# Side-chain edits in a nanobody against a DUF503 protein

The target was a bacterial DUF503 domain-containing protein.

Target sequence: MVVGSGLIELWIVESRSLKEKRGVLKRILQRTRNAFNVSIAEIGENDSWKRAKVGFCVVGNDTRYINGKVDHILSFIEDLQLAEILDSRIEIVSLSDAMPHVDDSAGKYGLE

Starting nanobody, numbered sequentially rather than by an antibody scheme: EVQLVESGGGLVQPGRSLTLSCAASGFTVENTLLGWYRQAPGKQRELVAAIKGEYTLNADSVKGRFTISRDNAKNSIYLQMNSLRPEDTALYYCAAAERGAFGGTYWGQGTQVTVSS

Predicted starting complex, target first:
């Protein structure tokens, strides 16, 4: 199992209020959710009218595929032309597909 | 080839000023998103200031002390740093968001600023 996650900092260049920032951010989140099978949300506290932090994650089987999907999500957000990406931090984590070995085969949650 | 080359770092006493320069090649700085970032040892990289077109943004920690500027003729950006404090000690990077064939963010190697008595 491969998990791709990203933390991005956005600059809503022409925002003049928290209301305008939130409106622009809502559009970014909604359009991204509509375009991708992604979990995406505003992250942390940011009281600036112009900046927002956004986190997202995707899951799949293949590191190359997940890297490509993360890049595609970043490009999609840039192409919306609603905000500028000031910084991004990407983490790709490979988790074992094998379940932890349990010596006791009578495990309550191991039966499927 | 996209390159960003920082200069102007050094050792200075608290309260003094420095000007950092970032010379860009391989793209035009006009209407490109560029910024100054810094990283102190053991800390995460943080935005210091950004510029795109006529718009600028400063981090709260440097507001009123630092000014980003751009010279299109020299294809360069600058960071004027006034009233320097020991907590401003860091490696300072220039970065650009280039949208050409390779799309992405390009980073310079950084210039060290040390503020110490």
């Amino acid at each position: 199992m491969v998990v791709g996650s990203g933390l991005i900092e956005l600059w809503i260049v022409e925002s003049r209020s928290l209301k305008e920032k939130r409106g622009v951010l809502k559009r970014i989140l909604q359009r991204t959710r509509n375009a991708f099978n992604v979990s995406i949300a505003e992250i942390g506290e940011n009281d600036s009218w112009k900046r927002a932090k956004v986190g997202f994650c995707v899951v799949g089987n293949d590191t190359r595929y997940i890297n490509g999907k993360v890049d595609h999500i970043l490009s999609f957000i840039e192409d919306l032309q609603l905000a500028e990406i000031l910084d991004s931090r990407i983490e790709i984590v490979s988790l074992s597909d094998a379940m932890p070995h349990v010596d006791d085969s009578a495990g309550k949650y191991g039966l499927e | 080839e996209v390159q960003l080359v920082e200069s102007g770092g050094g050792l200075v006493q608290p309260g003094r000023s420095l000007t950092l320069s970032c010379a860009a090649s391989g793209f035009t700085v006009e209407n490109t998103l560029l910024g100054w970032y810094r990283q102190a040892p053991g800390k995460q990289r943080e935005l210091v200031a950004a510029i795109k077109g006529e718009y600028t943004l400063n981090a709260d920690s440097v507001k009123g002390r630092f000014t980003i500027s751009r010279d299109n003729a020299k294809n360069s950006i600058y960071l004027q740093m006034n009233s320097l404090r020991p907590e401003d000690t860091a490696l300072y990077y220039c970065a650009a968001a280039e949208r050409g064939a390779f799309g992405g963010t390009y980073w310079g190697q950084g210039t060290q600023v040390t503020v110490s008595s």

Every complex here was modelled, so the structures and binding outcomes are predictions, not measurements.

## K52F

We begin in the binder's CDR2 with K52F. Lys52 lay against the target's Glu84 and formed a salt bridge with it. The variant's predicted affinity sank far below that of the parent sequence, our best design so far. No reliable pose emerged, but phenylalanine cannot pair with a carboxylate, so the missing charge was a likely cause.

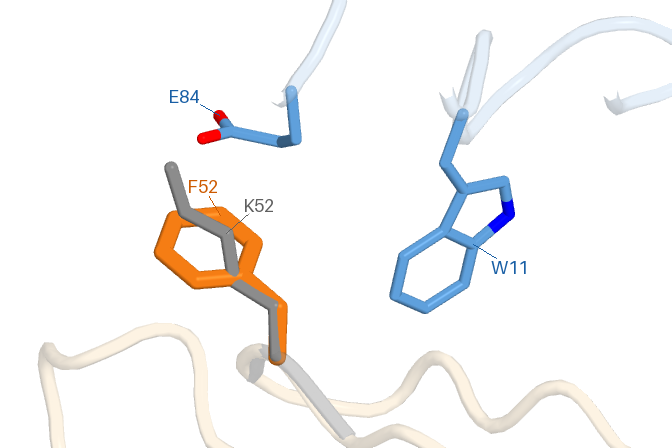
K52F laid onto the parent's pose, with the old side chain gray, the new one orange, and target Trp11 and Glu84 blue. Throughout, dashed lines are the polar contacts of just the one model drawn; the text follows the consensus of the predictions, so the two can differ.

## I51W and K52H

This variant combined I51W, at a CDR2 residue that only grazed target Trp11, with K52H, at the partner of target Glu84. Here was the deal: it was predicted to bind far worse. Its placement was uncertain. Mostly neutral histidine may have been a poor substitute for lysine, though the bulky tryptophan could also have mattered.

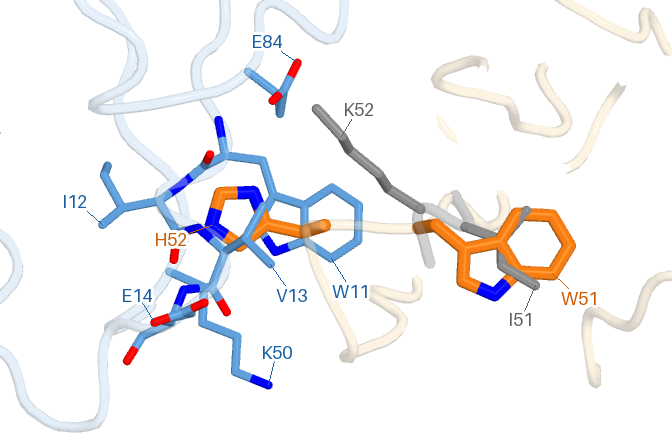
I51W and K52H laid onto the parent's pose, near target Trp11, Val13, Lys50 and Glu84.

## L33R and R99K

L33R changed a CDR1 leucine resting on target Trp11, Glu84 and Leu86. R99K changed a CDR3 arginine that touched target Glu78 and paired with Glu84. Predicted affinity declined steeply, and no dependable complex formed. A charge may have been unwelcome on the hydrophobic patch, but the edits were not separated.

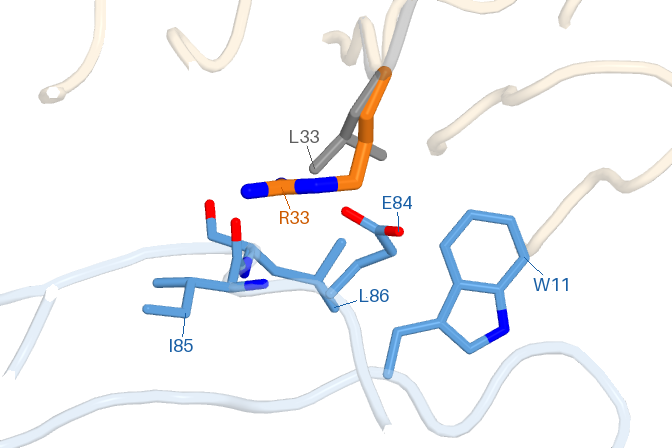
L33R laid onto the parent's pose, beside target Trp11, Glu84, Ile85 and Leu86.

## L57A

L57A trimmed a CDR2 leucine that leaned on target Trp11 and Arg51. There was reason to expect binding to be neither stronger nor weaker, and the parent sequence stayed. Alanine still reached Trp11, while target Arg51 gained a backbone hydrogen bond from binder Asn58 and a salt bridge from binder Asp60. These perhaps offset the lost packing.

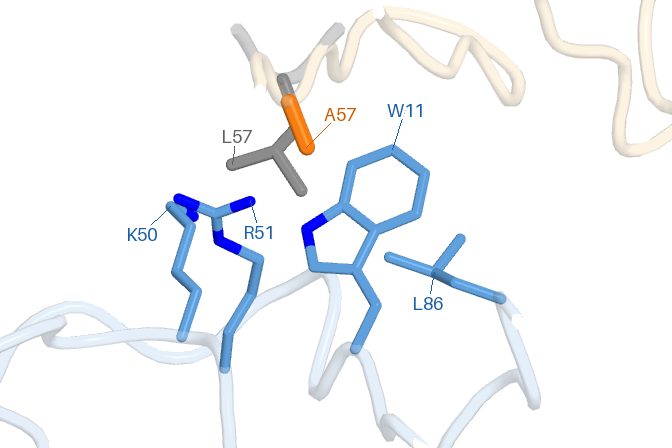
L57A with target Trp11, Lys50, Arg51 and Leu86.

## A50V and K52G

In CDR2, A50V enlarged an alanine sitting on target Trp11, and K52G removed the side chain paired with target Glu84. The binder was expected to bind far less tightly. There was no trustworthy pose to inspect, but the result again fitted a need for the lysine, without clearing the valine.

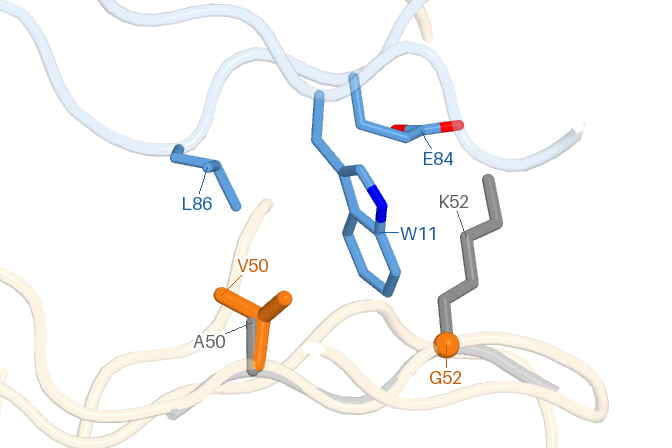
A50V and K52G laid onto the parent's pose, with target Trp11, Glu84 and Leu86.

## L33W and L57W

L33W and L57W replaced leucines that both touched target Trp11, the first also meeting Glu84 and Leu86, the second Arg51. Computed affinity fell far below the parent's. With no convincing arrangement to examine, we can only suspect that the large rings crowded Trp11.

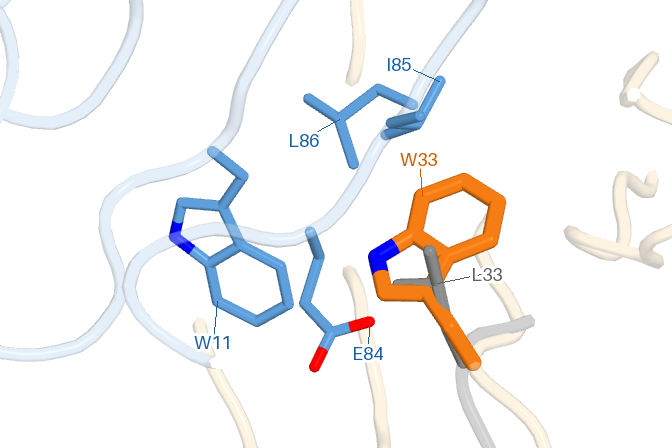
L33W with target Trp11, Glu84, Ile85 and Leu86.

## G104F

Now to CDR3, where G104F replaced a glycine with no lasting target contact. Here the story was better predicted binding, and this variant became the parent sequence.

The new ring settled on target Leu86, plausibly burying more hydrophobic surface. Binder Thr56 and Gly100 gained backbone hydrogen bonds to target Lys50 and Glu78, respectively, and binder Leu57 also reached Lys50. In the binder's framework, Arg45 lost its salt bridge to target Asp87 but escaped the like charge of target Arg89.

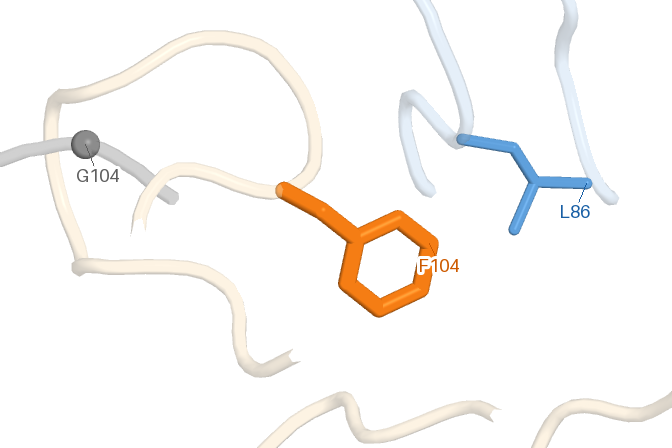
G104F beside target Leu86, with the old binder laid onto the new pose.

## A97K and F102H

Also in CDR3, A97K replaced an alanine with no steady contact. F102H replaced a ring that covered target Leu74, Ser75, Glu78 and Ile85, at a position whose backbone hydrogen-bonded to target Ser88. Predicted affinity improved, and both edits were carried forward.

Binder Lys97 formed salt bridges with target Glu78 and Glu84, while His102 kept only the Leu74, Ser75 and Ser88 contacts. Binder Leu33 left target Leu86, and binder Gly100 lost its hydrogen bond. The new charge pairing may have outweighed those losses, although neither edit was tried alone.

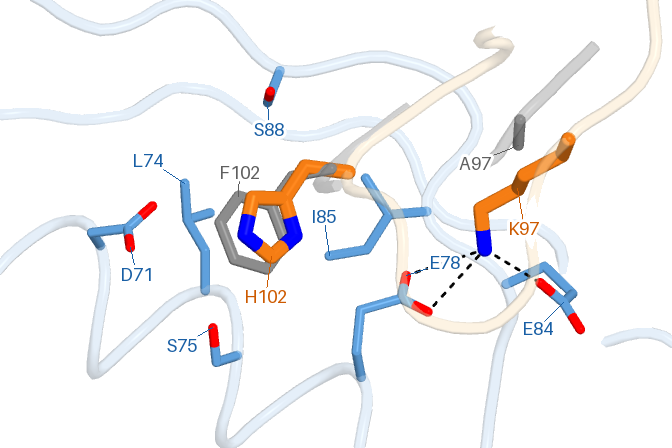
A97K and F102H with target Leu74, Ser75, Glu78, Glu84, Ile85 and Ser88.

## L33R and A50L

L33R replaced the leucine now touching target Trp11 and Glu84, and A50L enlarged the alanine on Trp11. There was reason to expect much weaker binding.

Binder Arg33 left Trp11, paired with Glu84 and hydrogen-bonded to the target's Ile85 backbone. Meanwhile, binder Lys97 lost Glu84 and binder Phe104 lost target Leu86. The arginine may simply have displaced an existing salt bridge while sacrificing packing. Binder Leu50 still touched Trp11, and its share was unclear.

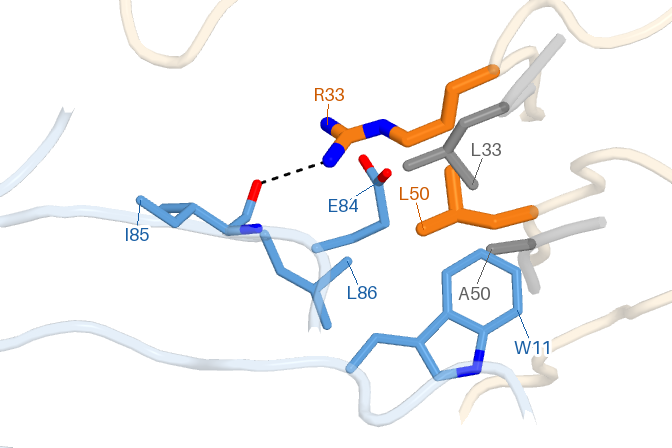
L33R and A50L with target Trp11, Glu84, Ile85 and Leu86.

## L33F and A101I

L33F changed that same leucine on target Trp11 and Glu84, while A101I changed a CDR3 alanine that brushed target Glu78. The binder was expected to bind less tightly.

Binder Phe33 kept the leucine's contacts and added target Leu86, while Ile101 made no steady contact. Despite new framework contacts, binder His102 lost its bond to target Ser88, and Phe104 came off Leu86. The extra bulk may have unsettled CDR3.

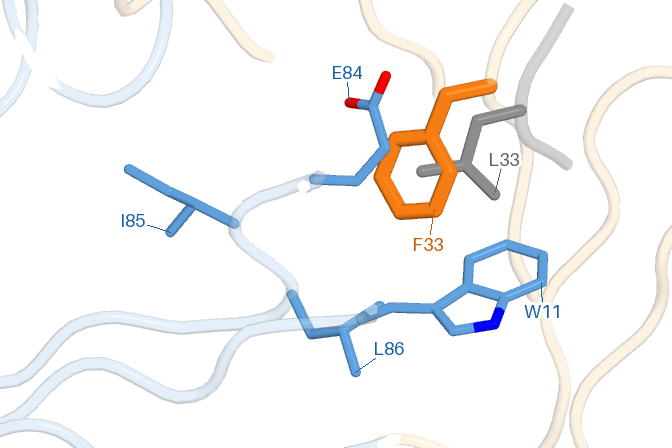
L33F with target Trp11, Glu84, Ile85 and Leu86.

## I51M and L57F

Back in CDR2, I51M altered a residue that hardly reached target Trp11, and L57F altered one lying against target Trp11, Lys50 and Arg51. Predicted affinity dropped below the parent's. Both positions kept their partners and CDR3 even gained hydrogen bonds, so the contacts did not explain the decline.

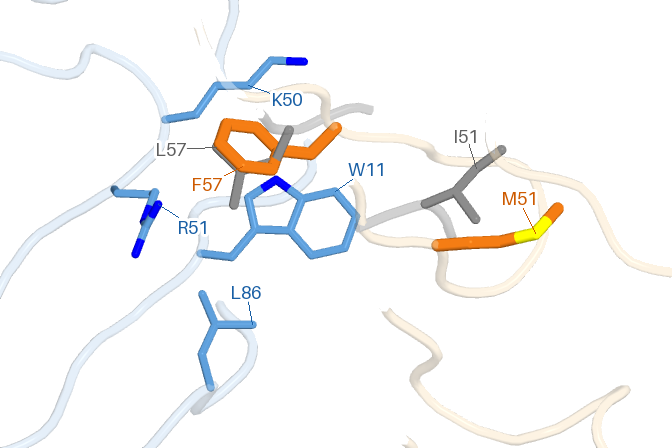
I51M and L57F with target Trp11, Lys50, Arg51 and Leu86.

## H102R and G103R

H102R replaced the histidine touching target Leu74, Ser75 and Ser88, and G103R replaced a glycine skimming target Ile85 and Leu86. The upshot was worse predicted binding.

Binder Arg102 stayed on the target helix, adding a salt bridge to Asp71 and hydrogen bonds, but lacked the backbone bond to Ser88. Binder Arg103 only grazed Ile85. Perhaps the new polar contacts did not repay the lost bond and the cost of shedding water.

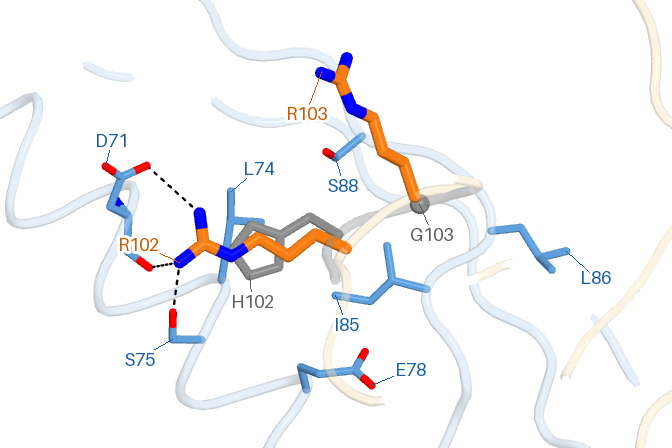
H102R and G103R with target Asp71, Leu74, Ser75, Ile85 and Ser88.

## R99N and G103K

R99N changed an arginine that by now had no persistent target contact, and G103K changed the glycine near target Ile85 and Leu86. For this variant, predicted affinity declined. Neither new side chain engaged the target. Hydrogen bonds appeared elsewhere, but binder position 102 again lost target Ser88, suggesting that the loop's shape had suffered.

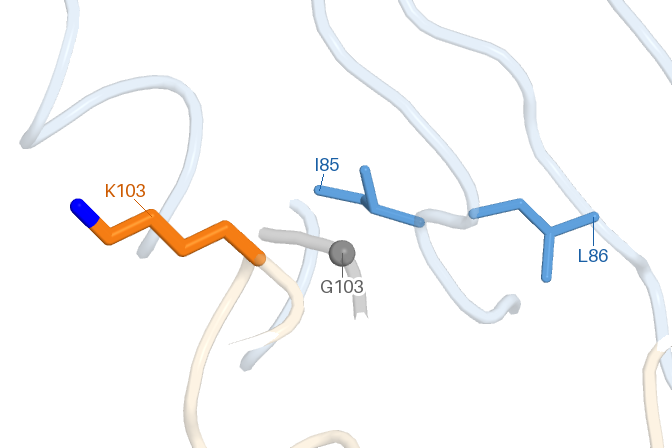
G103K with target Ile85 and Leu86.

## H102F and F104M

H102F restored phenylalanine at the position facing target Leu74, Ser75 and Ser88, and F104M replaced the ring on target Leu86. There was reason to expect stronger binding, and this became the parent sequence.

Binder Phe102 regained target Ile85 and added a backbone-to-backbone hydrogen bond with Ser88. Binder Met104 scarcely touched Leu86, but Leu33 returned to it. The contacts suggested that a nonpolar ring suited the surface between helix and strand, though the edits came together.

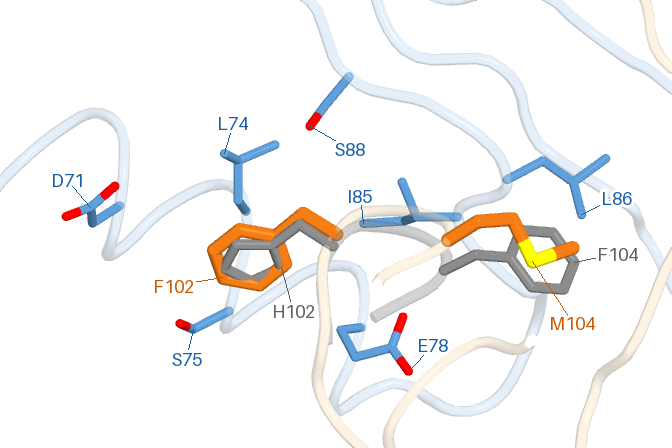
H102F and F104M with target Leu74, Ser75, Ile85, Leu86 and Ser88.

## L33W and Y55V

L33W enlarged the leucine on target Trp11, Glu84 and Leu86, while Y55V shrank a CDR2 tyrosine spanning target Trp11, Val13 and Glu14. The binder was expected to bind far less tightly.

The pose shifted. Binder Trp33 hydrogen-bonded to Glu84, but Val55 kept only Val13, and binder positions 33, 50, 52 and 55 all lost Trp11. Binder Leu47 reached that ring instead, probably too little to replace the cluster.

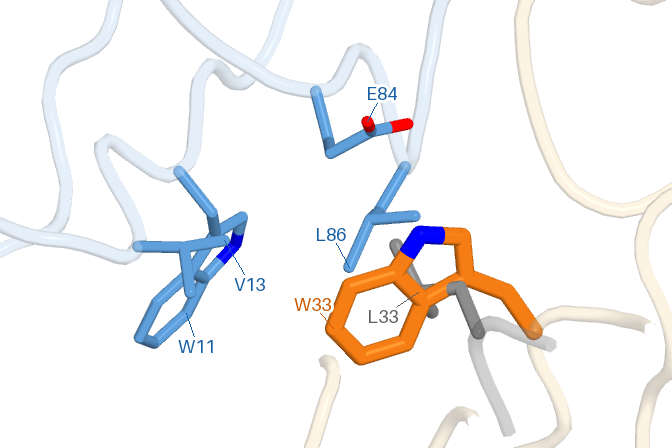
L33W with target Trp11, Val13, Glu84 and Leu86.

## Y55V and F102Y

Y55V again shortened the tyrosine on target Trp11, Val13 and Glu14. F102Y added a hydroxyl to the ring on target Leu74, Ser75 and Ile85. Modelled affinity sank below the parent's.

Binder Tyr102 preserved its contacts, whereas Val55 lost Glu14. Reduced coverage was a plausible cause, though a cost from the hydroxyl could not be excluded.

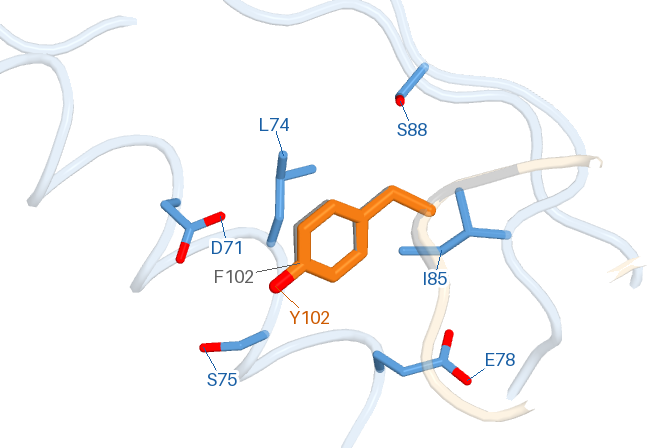
F102Y with target Leu74, Ser75, Ile85 and Ser88.

## T56L and F102N

T56L changed a CDR2 residue whose backbone bonded to target Lys50. F102N changed the residue packed against target Leu74, Ser75 and Ile85 and bonded to Ser88. Here was the deal: predicted binding was far worse.

Binder Leu56 kept its backbone bond, but Asn102 retained only Leu74, and binder Lys97 lost a hydrogen bond to the Ile85 backbone. A small polar side chain probably could not fill the ring's place.

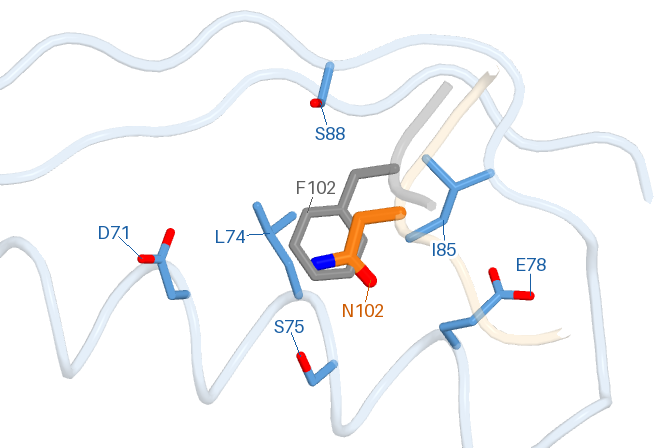
F102N with target Leu74, Ser75, Ile85 and Ser88.

## A97K and G104M: the final design

The best design was the H102F and F104M variant. It differed from the start only by A97K and G104M, and was predicted to bind far better, with a confidently modelled interface.

Final sequence: EVQLVESGGGLVQPGRSLTLSCAASGFTVENTLLGWYRQAPGKQRELVAAIKGEYTLNADSVKGRFTISRDNAKNSIYLQMNSLRPEDTALYYCAAKERGAFGMTYWGQGTQVTVSS

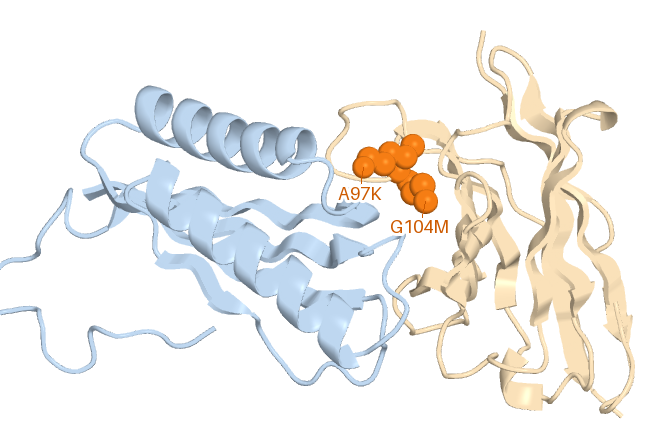
The final complex, with the target pale blue, the binder pale orange, and the A97K and G104M side chains as orange spheres.

So what did this target want? The predictions favored a snug cluster around target Trp11, made of binder Leu33, a small Ala50, an aromatic Tyr55 and Leu57, where alanine was also tolerated. They favored positive side chains at binder positions 52 and 97, both facing target Glu84, with Lys97 also reaching Glu78. At binder position 102 they favored a nonpolar ring against target Leu74, Ser75 and Ile85, with its backbone bonded to Ser88. A hydrophobic residue at binder position 104, near target Leu86, was present in every improved design.

The predictions argued against replacing binder Lys52. With less certainty, because the edits came in pairs, they also disfavored charge or large rings at binder position 33, extra bulk at 50 or 57, a smaller residue at 55, arginine or asparagine at 102, and long basic side chains in place of Gly103.